# Building a Helical Binder Against a Phage Tail Protein

The target is a phage tail protein from Bacillales, possibly just one domain of it. Phage tail proteins are structural parts of viruses that infect bacteria. The binder is a minibinder of 75 residues. Every structure and every outcome described here is a computer prediction, and nothing has been measured in a laboratory.

Target sequence: MKETFLVKHAVGGRAFIDTGKHPVPYTWEQQGEQWLFSVQMDQPEQIAELLKWKDELNVFVFQEFENEPTRKLWFYVSGDGVQFTEDKGELTIVATSNITYIPDQFSAQ

Starting binder sequence: GVKEEILRILEKLRGASKESRKEYLDEIGKIAKTEPKFFTEEQLDALIILASYEKANLSEKNLERQLRIALRAMQ

Backbone model:
């Protein structure tokens, strides 16, 4: 499995994080009924811009498999769930729900 | 066409009551799933996310935001 993590501005589609183009260390896991993302970031202007638009984020994970269609997960994140901890260089994102869909099923002709 | 139908449904959703909007959201989801070739990936994302509003447990404030995003994506 190959995974891409993507955080975009929901309006206009600008990417603040796109690990397919510019890798950064990240982890994510389900904790109870929530999903917690941890991302190492050290670029102050990128961090400030993401935080400026934290109420308008689309958070995606793409999962590519050898013998199965790619899965796309969309995560619901409110701005209250987005924090940056300067002394750890860590962006945390808390999602409270998600949906999963198969892009190829929507673009197959 | 299909894009014009989606735009019509989105505008109806803007003024819909809580009772009637589920029908519109379900119709958006159905069109996105059965007619995907008429939409870009960003348009499909916006429609799928909006149609999943109740499953995603979004607030009324966030429903209005997602509807605005979908309308903009369809322009």
């Amino acid at each position: 499995m190959k995974e891409t993590f993507l955080v975009k501005h929901a309006v206009g589609g600008r990417a603040f994080i796109d690990t397919g183009k510019h890798p950064v260390p990240y982890t994510w896991e389900q904790q109870g009924e929530q999903w917690l993302f941890s991302v190492q970031m050290d670029q102050p202007e990128q961090i400030a811009e993401l935080l400026k638009w934290k109420d308008e984020l689309n958070v995606f994970v793409f999962q590519e498999f050898e013998n199965e269609p790619t899965r796309k997960l969309w995560f619901y994140v409110s701005g209250d769930g987005v924090q940056f901890t300067e002394d750890k260089g860590e962006l945390t994102i808390v999602a409270t729900s998600n949906i999963t869909y198969i892009p190829d099923q929507f673009s197959a002709q | 066409g299909v894009k014009e139908e989606i735009l019509r449904i989105l505008e109806k959703l803007r003024g819909a009551s809580k009772e009637s909007r589920k029908e519109y959201l379900d119709e958006i989801g159905k069109i996105a799933k059965t007619e995907p070739k008429f939409f870009t990936e960003e348009q499909l994302d916006a429609l799928i996310i909006l149609a999943s509003y109740e499953k995603a447990n979004l607030s009324e404030k966030n429903l209005e935001r997602q509807l605005r995003i979908a309308l903009r994506a369809m322009q």

In the starting model, the binder lays helices 3 and 4 over a patch made mostly of target strands, with helix 2 and the loop after it reaching one edge. That edge is the target's F106, touched by the binder's K33, P36, L44 and I48. In the middle, the binder's D45 packs on the target's F60, forms a salt bridge with K72 and hydrogen-bonds to Y101, while I49 covers W74 and I99. Nearby, E41 also pairs with the target's K72, and E42 pairs with K8. Helix 4 brings N62 to the target's Y76, R65 to the backbone of D55, I69 to A10 and R72 to V11.

The patch therefore mixes greasy and aromatic surface with charged residues of both signs. Each candidate below changes one binder residue in the reference, meaning the best design so far, and is judged against that reference.

## The middle of helix 3

The mutation I48L swaps one greasy side chain for another in the middle of helix 3. The candidate is about as likely to bind as the reference, by the model, so the reference stays as it is. I48 packs on the target's Y101 and F106, and L48 does the same. The two side chains are equal in size and similarly oily, which probably explains the small effect.

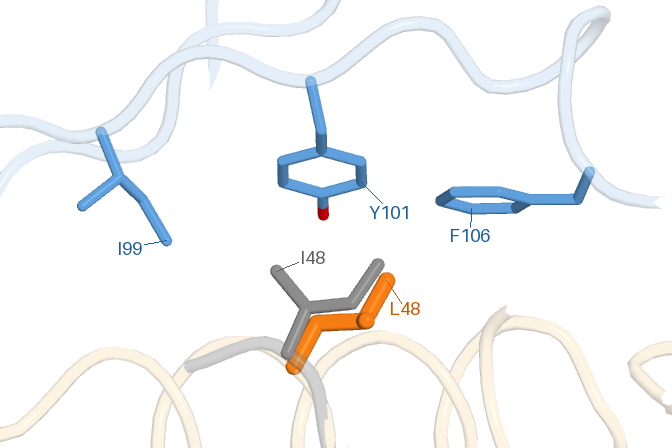
Close-up of I48L beside the target's I99, Y101 and F106, with the old side chain gray, the new one orange and the target's residues blue. In every panel, a dashed line is a polar contact in that particular model; the text counts only contacts that most of the models share.

D45G, one helical turn earlier, removes a side chain altogether. Predicted affinity falls, and the mutation is dropped. D45 packs on the target's F60, pairs with the positive charge of K72 and hydrogen-bonds to Y101. With glycine, the model no longer settles on a dependable placement at this spot. Glycine has no side chain to offer any of those three contacts, and that loss is the likely reason for the decline.

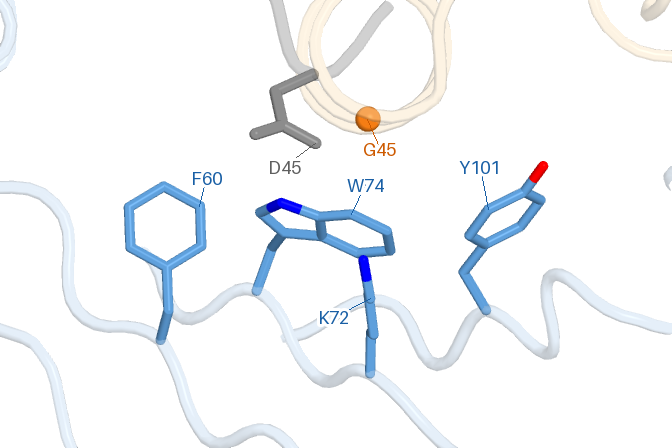
Close-up of D45G with the target's F60, K72, W74 and Y101.

E41Q, near the start of helix 3, trades a negative charge for a neutral, polar group of similar size. The model sees no real difference in binding, and the reference is kept. E41 forms a salt bridge with the target's K72, whereas Q41 makes only slight contact with it. Since D45 also pairs with K72, the second salt bridge may add little here.

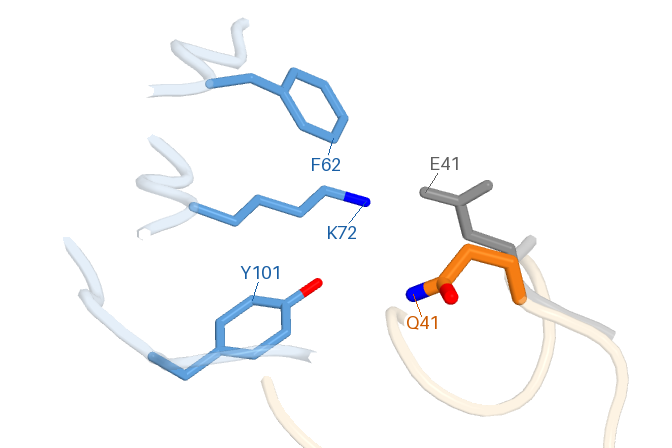
Close-up of E41Q with the target's F62, K72 and Y101.

E41D keeps the negative charge but shortens the side chain. This candidate too comes out level with the reference in predicted binding, and it is not carried forward. The salt bridge to the target's K72 disappears, and D41 holds no lasting contact with the target. Together with E41Q, this suggests that the contact at position 41 is dispensable in this version of the design.

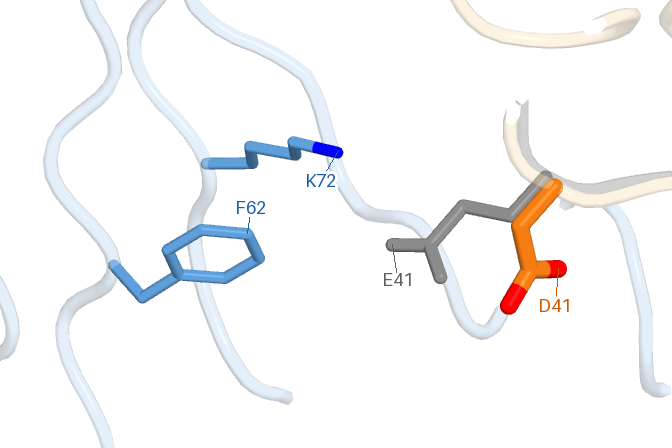
Close-up of E41D with the target's F62 and K72.

## Helix 4 and its neighbor on helix 3

R72Q sits near the end of helix 4 and replaces a positive charge with a neutral side chain. Predicted affinity is essentially unchanged, so R72 remains. Both R72 and Q72 pack on the target's V11, and the binder's P36 gains a contact with S107 elsewhere. The arginine makes no salt bridge in the reference model, so losing its charge may cost little.

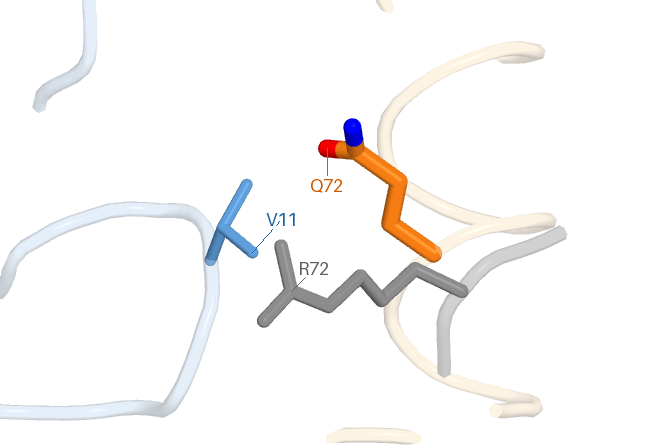
Close-up of R72Q with the target's V11.

Q66A, further back along helix 4, cuts a polar side chain down to a small one. By the model, the candidate is neither more nor less likely to bind, and Q66 stays. In the reference, Q66 only grazes the target's W74, and A66 has no stable contact at all. There was little contact to lose, which fits the flat result.

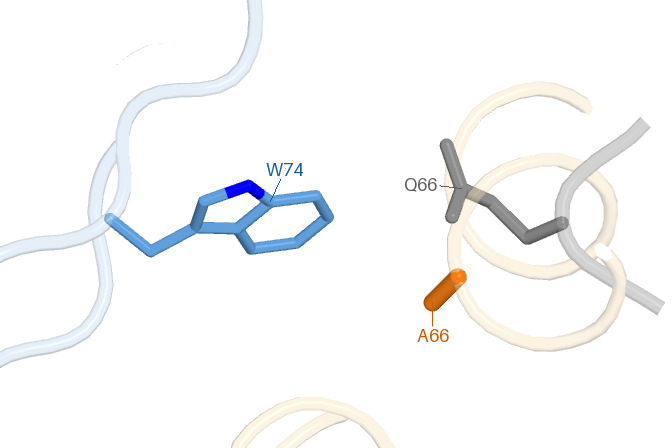
Close-up of Q66A with the target's W74.

I49V returns to helix 3 and trims a greasy side chain slightly. The prediction is again about even, and I49 is retained. I49 packs on the target's W74 and I99, while the smaller V49 keeps W74 and lets go of I99. Valine is still greasy enough to cover the tryptophan, which may be what counts more at this position.

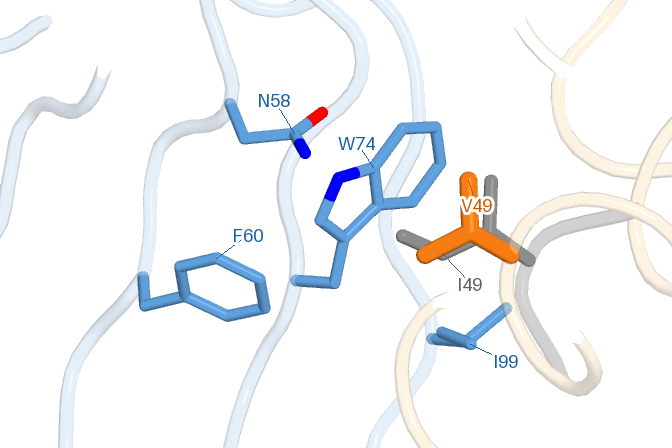
Close-up of I49V with the target's N58, F60, W74 and I99.

R72K goes back to the end of helix 4 and exchanges one positively charged side chain for another. This candidate is far more likely to bind, by the model, and becomes the new reference. R72 packs on the target's V11. K72 keeps that contact and adds a salt bridge with the target's E56. Glutamine at this position also packed on V11 without improving the prediction, so the new charge pairing is a reasonable explanation for the gain. Other contacts shift too: the binder's E41 now pairs with the target's K8, and R65 hydrogen-bonds to Y76. Their share in the gain cannot be separated out.

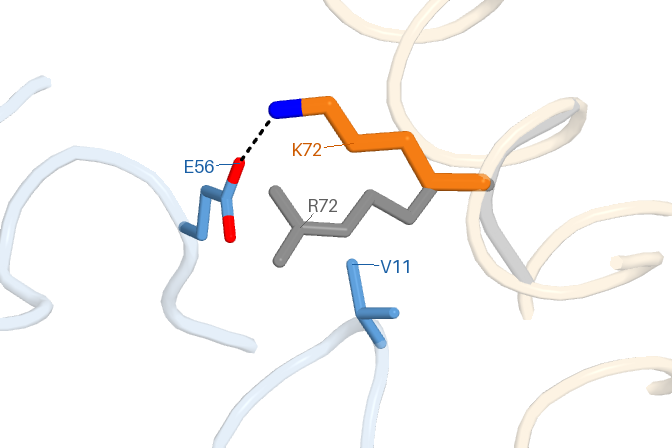
R72K near the target's V11 and E56, with the old binder laid onto the new pose.

## From the target's glycine loop to its aromatic strands

E42N, near the start of helix 3, replaces a negative charge with a smaller, neutral, polar side chain. Predicted affinity rises, and N42 joins K72 in the reference. E42 forms a salt bridge with the target's K8 and packs on G13. N42 gives up that salt bridge, still packs on G13, and hydrogen-bonds to the backbone of A10 and V11. Those new bonds may more than repay the lost charge pair. The improvement comes even though E41 loses its link to the target's K8 and R65 its bond to Y76. The binder's A73 also begins to pack on V11.

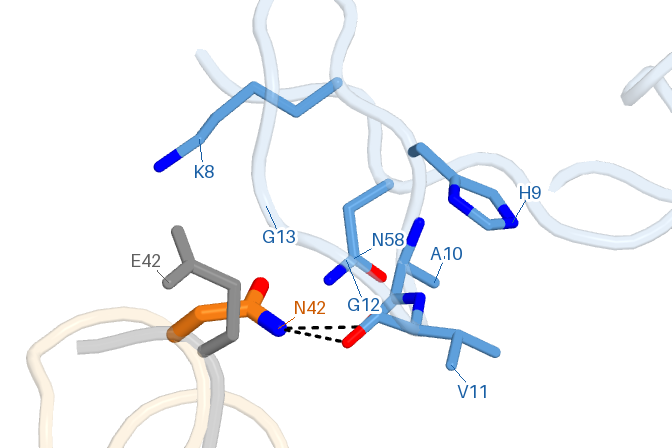
Close-up of E42N with the target's K8, H9, A10, V11, G12, G13 and N58.

D45F puts a large aromatic ring where the aspartate sits in the middle of helix 3. The candidate is far less likely to bind, by the model, and D45 is kept. The aspartate's packing on the target's F60, its salt bridge with K72 and its hydrogen bond to Y101 all vanish, and F45 finds no steady partner in their place. A phenylalanine side chain is bulky and uncharged, so it cannot replace the salt bridge. Glycine also failed to hold these contacts, so both results fit a need for the acid here.

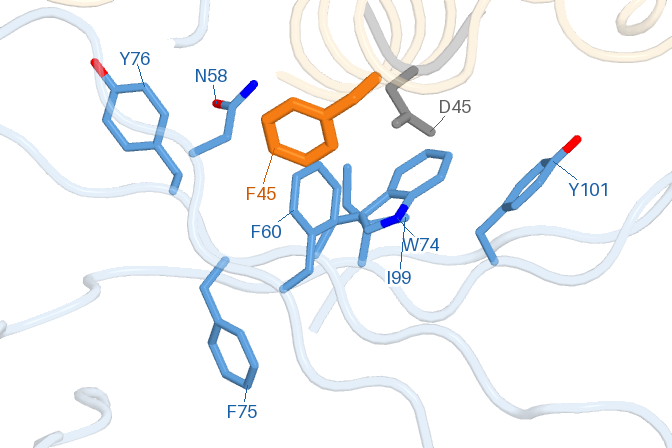
Close-up of D45F with the target's N58, F60, W74, F75, Y76, I99 and Y101.

Q66K gives helix 4 an extra positive charge. Predicted affinity falls, and the mutation is left behind. In the current reference, Q66 packs on both W74 and Y76 of the target, and K66 touches the same pair. Its own contacts therefore do not explain the drop. The binder's R65 does lose a hydrogen bond to the backbone of V77, which may contribute.

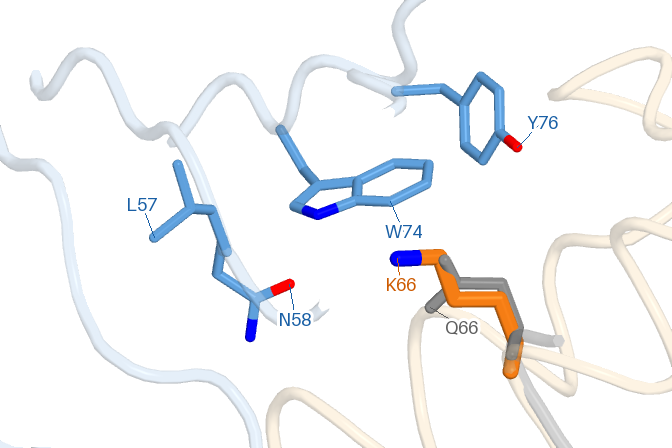
Close-up of Q66K with the target's L57, N58, W74 and Y76.

R68K, also on helix 4, keeps the positive charge but changes the group that carries it. The model rates the candidate about equal to the reference, and R68 stays. R68 forms a salt bridge with the target's E56, while K68 has no lasting contact. The binder's K72 already pairs with E56, so a second partner may be redundant. R65 regains its hydrogen bond to Y76 in this model, with no visible benefit to the ranking.

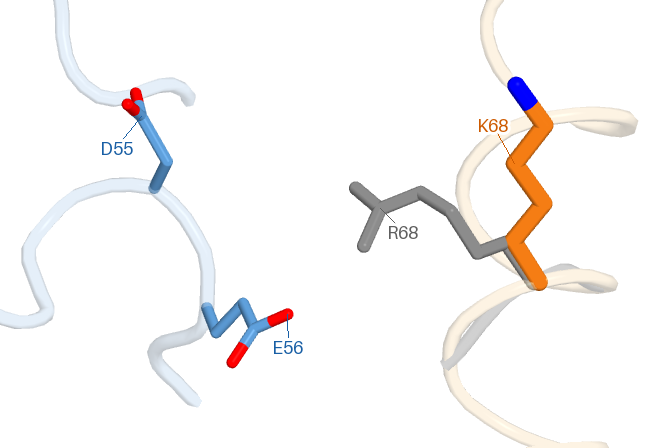
Close-up of R68K with the target's D55 and E56.

## The F106 edge

L44Q, on helix 3, replaces a greasy side chain with a polar one. The candidate is less likely to bind, by the model, and L44 remains. L44 touches the target's F106 only lightly, and Q44 does not hold on to it. More strikingly, the binder's A32 and P36 also lose their packing on F106. A polar side chain is a poor match for this greasy edge, which may be why the cluster loosens.

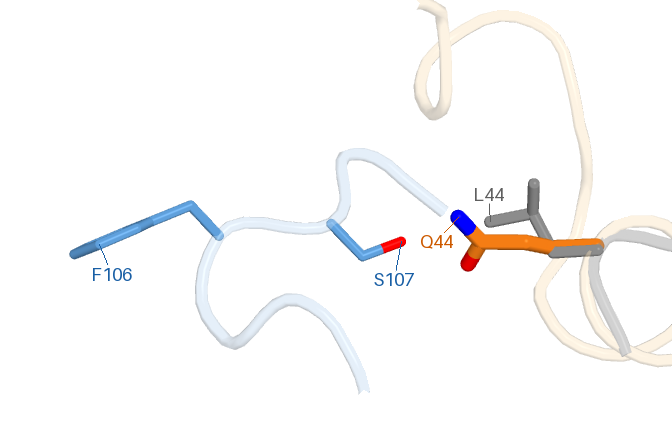
Close-up of L44Q with the target's F106 and S107.

K33F, on helix 2, swaps a charged side chain for an aromatic one. Predicted affinity holds level, so K33 is retained. Both K33 and F33 pack on the target's F106. An added ring might be expected to help against another ring, but the binder's A32 loses its own contact with F106. That loss may offset any benefit.

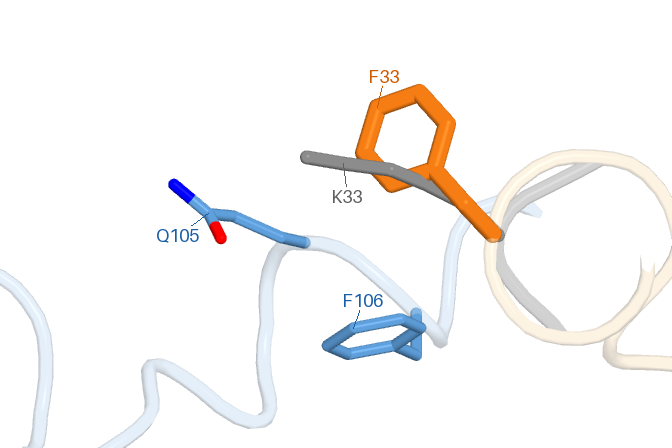
Close-up of K33F with the target's Q105 and F106.

I48L appears again, now in a reference that carries K72 and N42. This time predicted affinity falls, and I48 is kept. I48 packs on the target's Y101 and F106, whereas L48 has no stable contact, and A32 and P36 also come away from F106. In the starting design, the same mutation kept its contacts and made no real difference. The lost packing fits the poorer prediction, but the contacts do not show why leucine is tolerated in one background and not in the other.

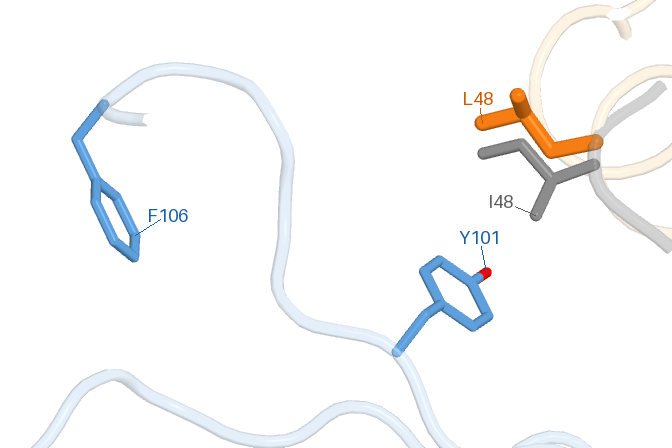
Close-up of I48L in the newer reference, with the target's Y101 and F106.

L44I keeps position 44 greasy and changes only the shape of the side chain. The prediction barely moves, and L44 stays. I44 packs on the target's F106 more firmly than L44 does, and P36 gains a contact with S107. Neither change improves the ranking. Set beside L44Q, this suggests that position 44 needs a greasy side chain more than one exact shape.

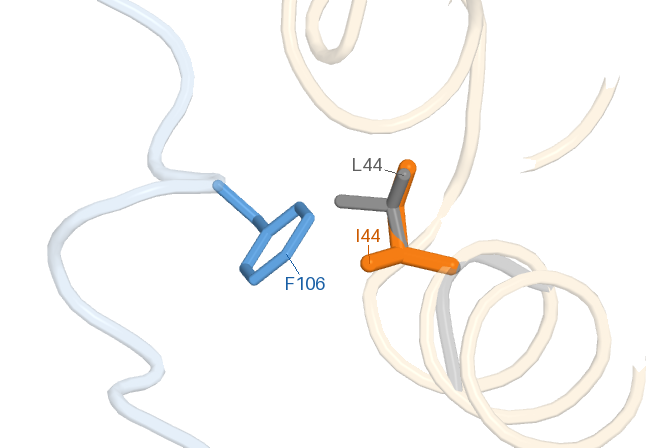
Close-up of L44I with the target's F106.

## Helix 4 against Y76

N62Q lengthens a polar side chain near the start of helix 4. The candidate is more likely to bind, by the model, and Q62 enters the reference beside N42 and K72. N62 packs on the target's Y76 and hydrogen-bonds to it. Q62 keeps the packing but loses the bond, while the binder's R65 gains one to the same tyrosine. That exchange does not fully explain the gain, because R65 made the same bond in several candidates that did not improve.

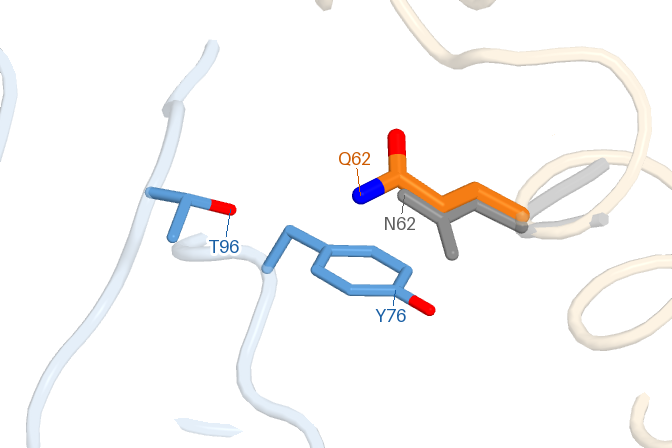
Close-up of N62Q with the target's Y76 and T96.

R65T replaces a long, positively charged side chain on helix 4 with a short, neutral one. Predicted affinity falls, and R65 is kept. The arginine packs on the target's Y76, hydrogen-bonds to it, and also hydrogen-bonds to the backbone of D55 and V77. T65 only brushes Y76. Threonine is probably too small to replace so many contacts at once.

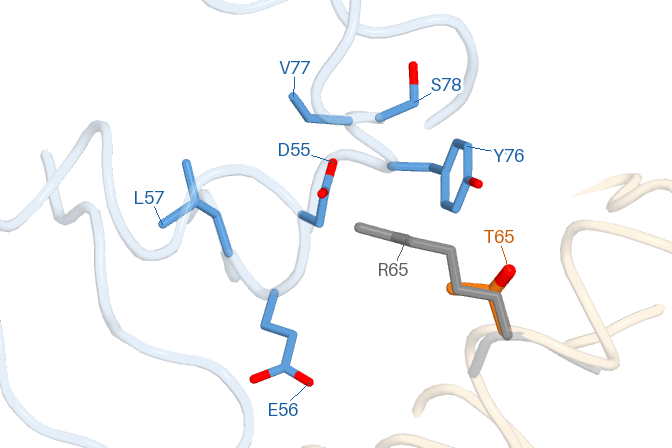
Close-up of R65T with the target's D55, E56, L57, Y76, V77 and S78.

## The best design and what this target wants

The best design carries E42N, N62Q and R72K, and the model ranks it far above the start.

Best binder sequence: GVKEEILRILEKLRGASKESRKEYLDEIGKIAKTEPKFFTENQLDALIILASYEKANLSEKQLERQLRIALKAMQ

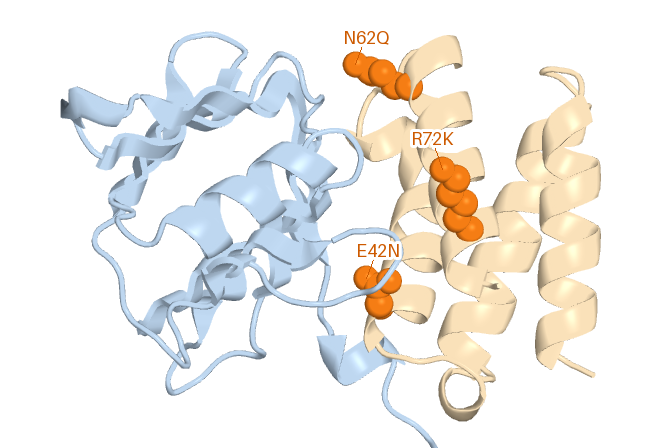
The whole final complex, with the target in pale blue, the binder in pale orange and the side chains that differ from the start as orange spheres.

The predictions favor an acid at the center of helix 3. D45 reaches the target's F60, K72 and Y101 together, and neither glycine nor phenylalanine replaces it. The salt bridge from E41 to K72 looks less important, since two substitutions there changed little, though both were tried only in the starting design.

Around the target's F106, the predictions favor greasy side chains at positions 44 and 48. Leucine and isoleucine both serve at 44, while glutamine does not. Isoleucine is the safer choice at 48, because leucine lost ground in the later reference. At 49, isoleucine and valine looked equivalent, with W74 as the shared contact.

Near the target's A10, V11 and G13, a small polar side chain at 42 is favored over glutamate. At 72, lysine is favored over arginine and glutamine, plausibly because it both packs on V11 and pairs with E56.

Along the target's Y76, the predictions favor glutamine at 62 and a long arginine at 65. Position 66 tolerated alanine in the starting design but not lysine later, so an added positive charge there looks risky, for reasons the contacts leave open.

In short, the model favors matching the target's K72 with an acid and its E56 with a lysine, and keeping the F106 edge greasy. It disfavors bulk at 45, polarity at 44 and a shortened side chain at 65. Whether the design binds in reality remains unknown.